The target is an endonuclease/exonuclease/phosphatase family protein from an Acetobacteraceae bacterium, possibly a single domain of it: MLSSPKIRILSWNLLHKKGASVDDIYNVIERINPDVLTLQEARLNIEEIQNKLGGFFIRTALPGREHGLACWSKLSPISPPISCTLPAGIIVKRTALILKFESAIGPISIANVHLSHGQLLNRRQLRTIAPYLGNPGVIIGDFNLIGRINLKGFKEVGPHIPTHRMLNHFPLRLDRCLVKGLQSIQVGRLPKLGSDHHPIMIDLLPTPSN

The starting design is a 78-residue minibinder: MKKIKLEELFNKIQDYLEVADATLKFGEDKIVLTVEDKSGKVKKIEVIPDPEDKTKVKRVIAYYKDGSVDDDFLRKFQ

In silico complex, binder last:
Amino acid sequence: MLSSPKIRILSWNLLHKKGASVDDIYNVIERINPDVLTLQEARLNIEEIQNKLGGFFIRTALPGREHGLACWSKLSPISPPISCTLPAGIIVKRTALILKFESAIGPISIANVHLSHGQLLNRRQLRTIAPYLGNPGVIIGDFNLIGRINLKGFKEVGPHIPTHRMLNHFPLRLDRCLVKGLQSIQVGRLPKLGSDHHPIMIDLLPTPSN
Amino acid sequence: MKKIKLEELFNKIQDYLEVADATLKFGEDKIVLTVEDKSGKVKKIEVIPDPEDKTKVKRVIAYYKDGSVDDDFLRKFQ
Repeated sequence: MLSSPKIRILSWNLLHKKGASVDDIYNVIERINPDVLTLQEARLNIEEIQNKLGGFFIRTALPGREHGLACWSKLSPISPPISCTLPAGIIVKRTALILKFESAIGPISIANVHLSHGQLLNRRQLRTIAPYLGNPGVIIGDFNLIGRINLKGFKEVGPHIPTHRMLNHFPLRLDRCLVKGLQSIQVGRLPKLGSDHHPIMIDLLPTPSN
Repeated sequence: MKKIKLEELFNKIQDYLEVADATLKFGEDKIVLTVEDKSGKVKKIEVIPDPEDKTKVKRVIAYYKDGSVDDDFLRKFQ
């Protein structure tokens, strides 16, 4: 009993053009040892991760695009993944990828998201996602969202420093994490390597129940 | 003299626009919010970060649909 059970979740927008390589992902997995890695802007070549590392892998391209959402995990899925259709903006249709895993802290629901840039639209997208999550639940990814998030039953965890940095561009905190029934014990922003986004890392425990 | 943090400003801008969606665009050394509401007066807002601390705000510029410009829009939130 030297340590409590926990789950380590990473999220990373890979940047589909000249972005993070498969080798960058191998280095992050090897060094950080996440339980779950959620990816945004993942192209087809990212599927090679499962061949080398085993474990669970899924990738779903956005409609009409070569990239989309992906997840790698060493955990066992306990139900089929759900692709949740989100309210659309004018240009890009969006989905969320909802996953359920057996973990060291019990069953856990995780939504991998890449939200729209409309600041009311992306909050509406979060409200659409929330009912799909069990307790405990996590919404993590590239929110493209600035400012406070009010989502019933969820609280924000994760790093409070910019996660998107490009030369000569204003740095922004776009990669966010919301949790239900969980508390964070450690958060981090990792090196961005080949992407313009940094991976974010959150270590989670259940909140005590009455 | 304490400058407003970017995220605090964005909360205030979101409250100000309340019913209008504002679409985020990245610019060199600025953030652009395109306002998508035909009933409102504001067309676009530019947020210019402090060059010495890019977590803080230097200026906010509002562009109105009638072509007028308020280059000190930040004062509405102080």

The site consists mostly of target loops. The binder's first strand pairs with the backbone of target His117 and Gln119, while its first helix faces target Arg123, Ile146, Arg148 and Arg173. Several binder side chains gather around target Phe170. All structures and binding effects described here are computed, not measured, and may be mistaken. Each step edits the parent, the best design up to that point.

The first step changes alanine 20 to threonine, in a binder loop where the alanine grazes target Leu120. Predicted affinity falls sharply. The variant has no reliable bound model, so the cause is uncertain, though the loop as it stands may accommodate a branched side chain poorly.

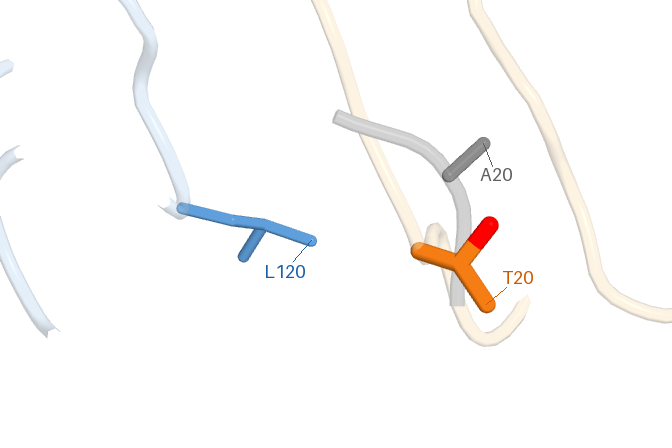
Alanine 20 to threonine beside target Leu120, with the old side chain in gray, the new one in orange and target residues in blue. Here and below, any dashes link polar atoms that lie close in one sampled model; some don't hold up in repeat predictions, and the text doesn't count them.

Step 2 combines valine 19 to methionine with alanine 20 to lysine. Both original residues lie at the fringe of target Leu120. The predicted effect is negative. The complex cannot be modelled with confidence, and neither edit can be blamed separately.

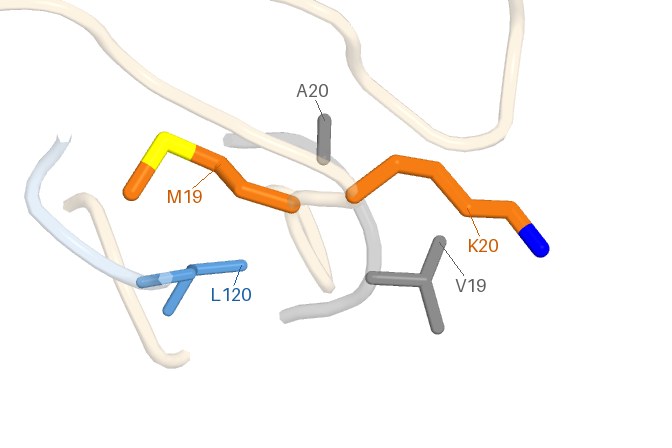
Valine 19 to methionine and alanine 20 to lysine, near target Leu120.

Step 3 converts glycine 27 to serine in a loop that brushes target His169 and Phe170. The edit is predicted to weaken binding. Ser27 retains only the faint His169 contact, and binder Asp21 loses its packing against target Gly118 and its hydrogen bonds to the backbone of Gln119 and Leu121. Glycine may permit a turn that keeps the intervening strand seated.

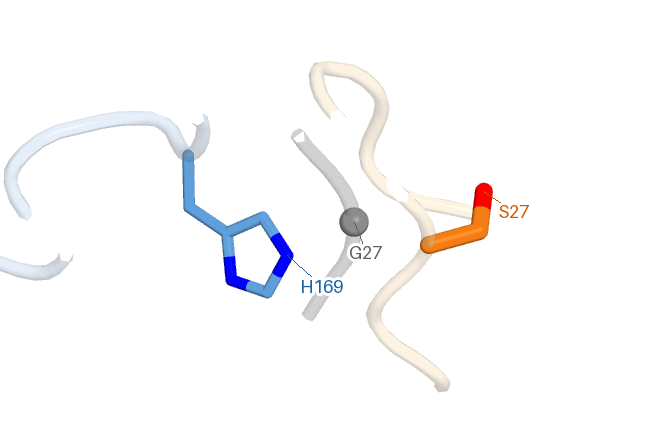
Glycine 27 to serine, with target His169.

Step 4 changes leucine 24 to histidine. This strand residue rests against target Ile146 and forms a backbone hydrogen bond with target His117. Predicted binding is much weaker. No dependable placement emerges, but a polar ring plausibly suits this hydrophobic surface less well than an aliphatic chain.

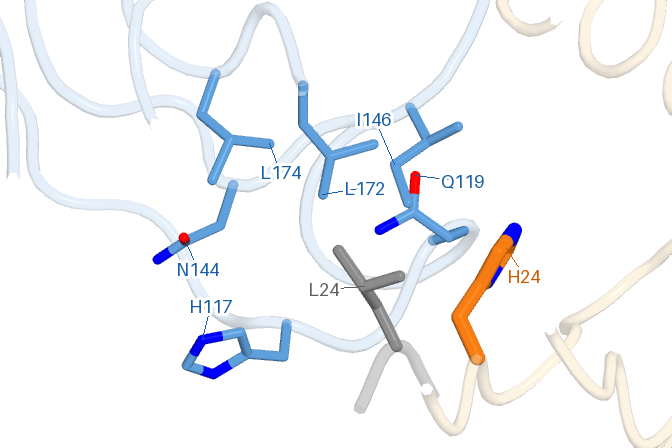
Leucine 24 to histidine, among target His117, Ile146, Leu172 and Leu174.

Step 5 pairs leucine 6 to methionine with phenylalanine 26 to valine. In the parent, Leu6 meets target Phe170, and Phe26 meets target Leu172 and Leu174. Predicted affinity is essentially unchanged, and the starting design remains the parent. Met6 still reaches Phe170, while Val26 contacts target His169 and Leu172, suggesting that these positions tolerate other hydrophobic shapes.

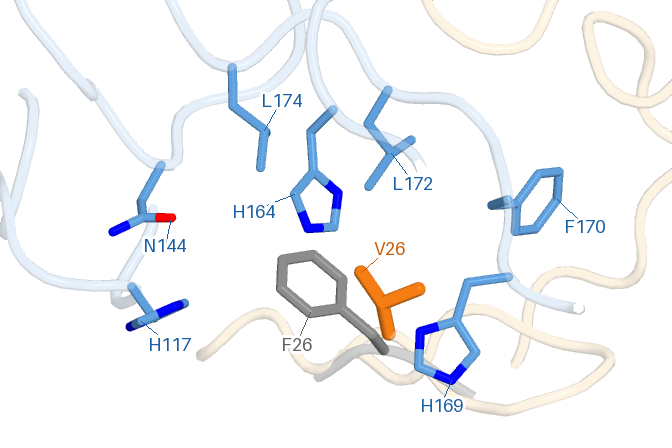
Phenylalanine 26 to valine, with nearby target residues including His169, Leu172 and Leu174.

Step 6 takes alanine 22 to proline, at a residue whose backbone is hydrogen-bonded to that of target Gln119. This is predicted to diminish binding. The bound arrangement is uncertain, but proline lacks an amide hydrogen and constrains the backbone, either of which could disturb strand pairing.

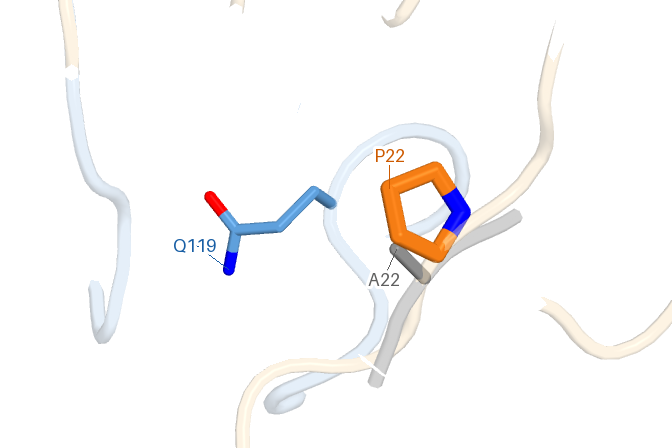
Alanine 22 to proline, opposite target Gln119.

Step 7 changes asparagine 11 to aspartate in the first helix. The asparagine lies against target Arg148 and hydrogen-bonds to its backbone. Predicted affinity rises, and the variant becomes the parent. Asp11 keeps the hydrogen bond and adds a salt bridge to Arg148, while binder Glu7 gains contact with target Gly147. The likely benefit is a complementary charge with almost no change in shape.

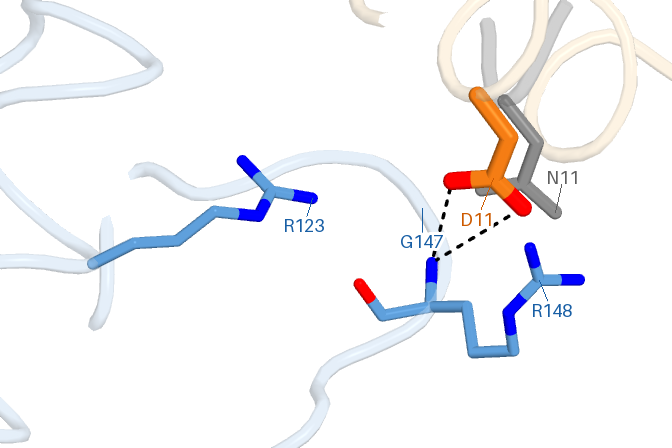
Asparagine 11 to aspartate, with target Arg123, Gly147 and Arg148.

Step 8, one helical turn along, converts glutamine 14 to leucine. The glutamine touches target Leu120 and Arg123 and hydrogen-bonds to the latter. The edit is predicted to strengthen binding and is kept. Leu14 lies against target Gln119 instead, and binder Leu24 loses its packing with target His117. Nonpolar coverage here may be worth more than a hydrogen bond that competes with water.

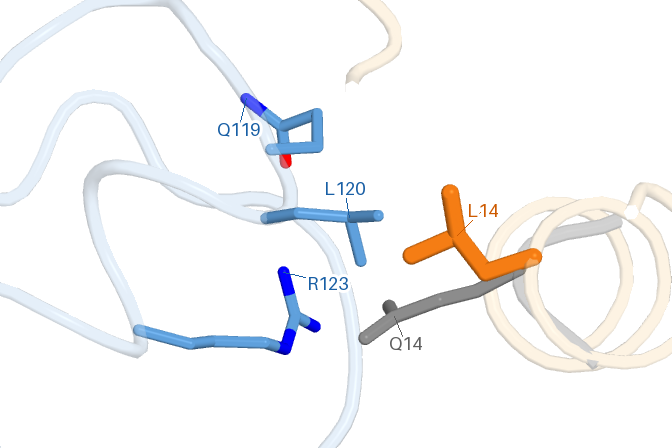
Glutamine 14 to leucine, with target Gln119, Leu120 and Arg123.

Step 9 joins glutamate 7 to aspartate with valine 19 to tryptophan. Glu7 runs along target Ile146 and Gly147 and forms a salt bridge with Arg173, whereas Val19 only skims target Leu120. The predicted effect is strongly negative. Asp7 keeps the salt bridge without the packing, and Trp19 reaches target Arg123. Other contacts appear, including a salt bridge from binder Asp15 to target Arg148, but binder Asp21 loses its hold on target Gly118 and Leu121. Either the shorter acid or the bulky ring could be shifting the interface unfavorably.

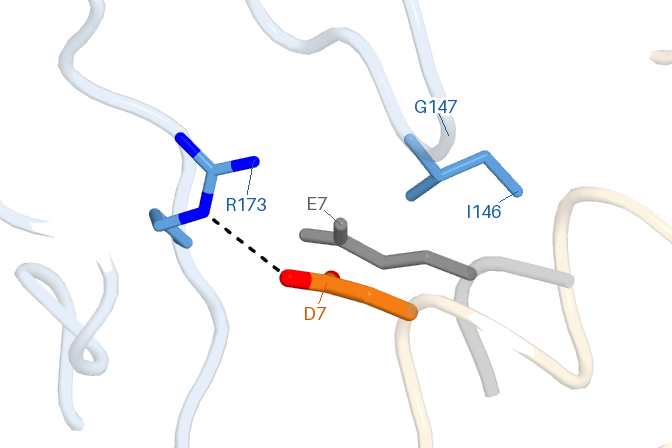
Glutamate 7 to aspartate, with target Ile146, Gly147 and Arg173.

Step 10 changes leucine 24 to methionine and phenylalanine 26 to isoleucine. Leu24 engages target His117 and Ile146, and Phe26 in this parent contacts target His164, His169 and Leu172. Together the edits are predicted to boost binding, and both are carried forward. Met24 preserves the leucine's contacts, while Ile26 keeps only Leu172. Binder Phe10, Thr23 and Glu28 gain contact with target Gln119, Gly118 and His169, respectively. A flexible chain beside a smaller hydrophobic one may let the strand settle more closely, although their contributions cannot be separated.

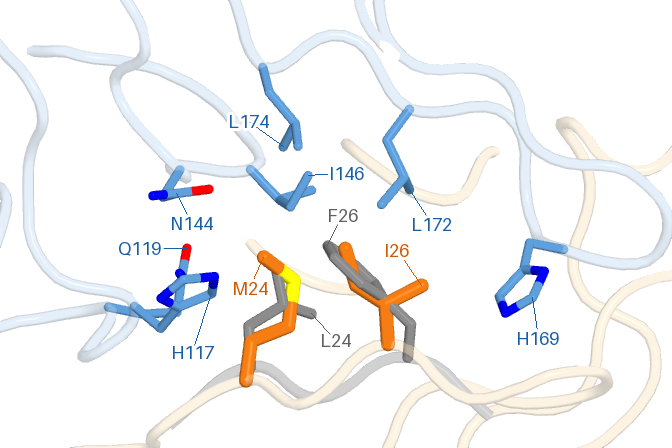
Leucine 24 to methionine and phenylalanine 26 to isoleucine, facing target His117, Ile146, His169 and Leu172.

Step 11 combines valine 19 to glycine with alanine 20 to threonine. Val19 now has no persistent target contact, and Ala20 lightly touches target Leu120. Predicted binding is stronger, so the pair enters the parent. Both new residues merely graze Leu120, and binder Asp11 loses some packing against target Arg148, so the contacts do not explain the gain. Threonine alone is strongly unfavorable in step 1. An adjacent glycine may give the loop freedom to accept it, though the edits adopted in between could also matter.

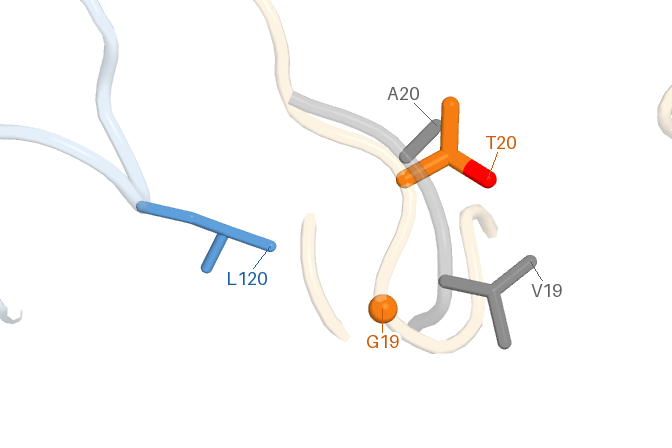
Valine 19 to glycine and alanine 20 to threonine, beside target Leu120.

Step 12 changes threonine 55 to aspartate, at a loop position in marginal contact with target Pro171. The predicted effect is neutral, and the parent is retained. Asp55 makes no lasting contact with the target, consistent with a peripheral position that contributes little.

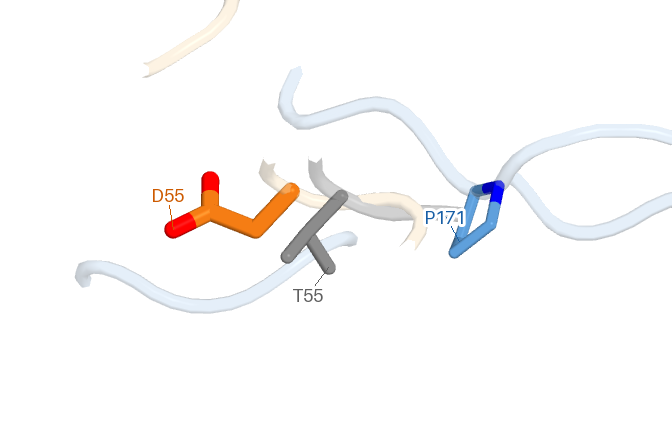
Threonine 55 to aspartate, near target Pro171.

Step 13 introduces threonine 23 to aspartate and proline 49 to phenylalanine. Thr23 sits against target His117 and Gly118, and Pro49 against target Phe170. Predicted affinity falls steeply, and no trustworthy complex is obtained. A charge beside the paired backbones or crowding around Phe170 could be responsible.

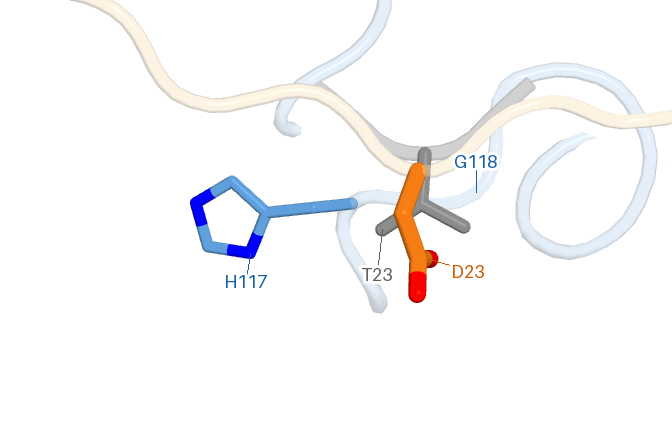
Threonine 23 to aspartate, with the variant superimposed on the parent's pose beside target His117 and Gly118.

Step 14 couples phenylalanine 10 to arginine with lysine 54 to isoleucine. Phe10 covers target Gln119 and Ile146, while Lys54 leans on target Pro171. The pair is predicted to weaken binding greatly, leaving the binder's placement unresolved. Arginine would replace a hydrophobic contact with a positive charge near an arginine-rich surface, a plausible penalty, but the loop edit may contribute too.

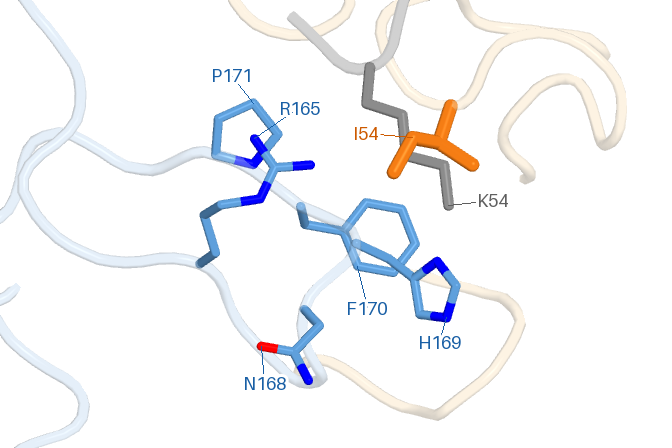
Lysine 54 to isoleucine, by the target loop containing Asn168, Phe170 and Pro171.

Step 15 changes aspartate 11 to serine and glycine 27 to valine. Asp11 contacts target Gly147 and holds Arg148 through its salt bridge and hydrogen bond, while Gly27 just reaches target His169. Predicted binding is weaker. Neither new residue maintains a target contact. Steps 7 and 3 suggest that losing the charge and losing the glycine could each be costly.

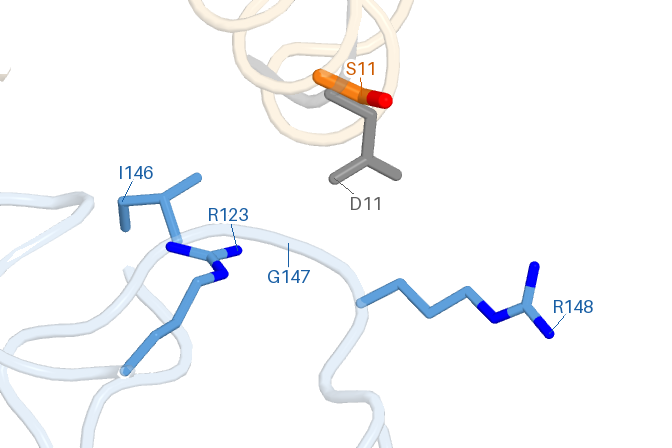
Aspartate 11 to serine, with target Arg123, Ile146, Gly147 and Arg148.

Step 16 pairs leucine 14 to phenylalanine with threonine 23 to isoleucine. In the parent, Leu14 touches target Gln119 and Leu120, and Thr23 touches target His117 and Gly118. The edits are predicted to diminish binding severely. Phe14 keeps the same partners, Ile23 loses Gly118, and binder Lys54 moves from target Pro171 to Asn168 as binder Pro49 gains target His169. Added bulk at either edited position may tilt the binder, though these modest changes do not fully explain so large a loss.

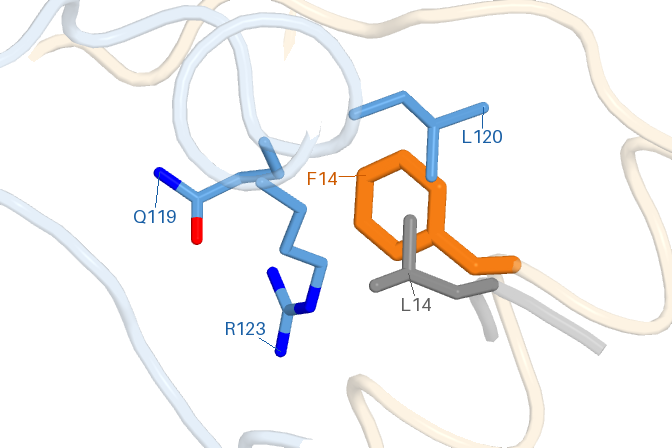
Leucine 14 to phenylalanine, with target Gln119, Leu120 and Arg123.

The best design overall is the parent formed in step 11, whose predicted binding is far stronger than that of the start. It carries Asp11, Leu14, Gly19, Thr20, Met24 and Ile26: MKKIKLEELFDKILDYLEGTDATMKIGEDKIVLTVEDKSGKVKKIEVIPDPEDKTKVKRVIAYYKDGSVDDDFLRKFQ

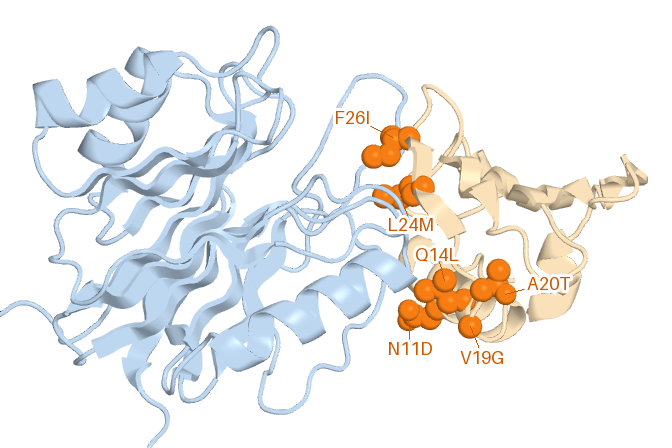
The whole final complex, with the target in pale blue, the binder in pale orange and side chains that differ from the start as orange spheres.

Taken together, the predictions favor a binder whose strand pairs with target Gln119 and His117 through the backbone at positions 22 and 24, preceded by Asp21 hydrogen-bonding to the target backbone from Gln119 to Leu121. On the binder's helix, they favor acids facing the target's arginines, Glu7 for Arg173 and Asp11 for Arg148, with leucine at position 14 against target Gln119 and Leu120. Hydrophobic side chains carry much of the remaining interface: binder Phe10 and Met24 on target Ile146, Ile26 on target Leu172, and Leu6, Ile31, Val47 and Pro49 around target Phe170. In the binder's loops, the predictions prefer glycine at position 27, and favor Thr20 only in a design that also has Gly19.

They argue against proline at binder position 22 and histidine at 24. With less certainty, because the edits come in pairs, they also discourage shortening Glu7, putting a positive charge at 10, replacing Thr23, and placing large aromatic rings at 14, 19 or 49.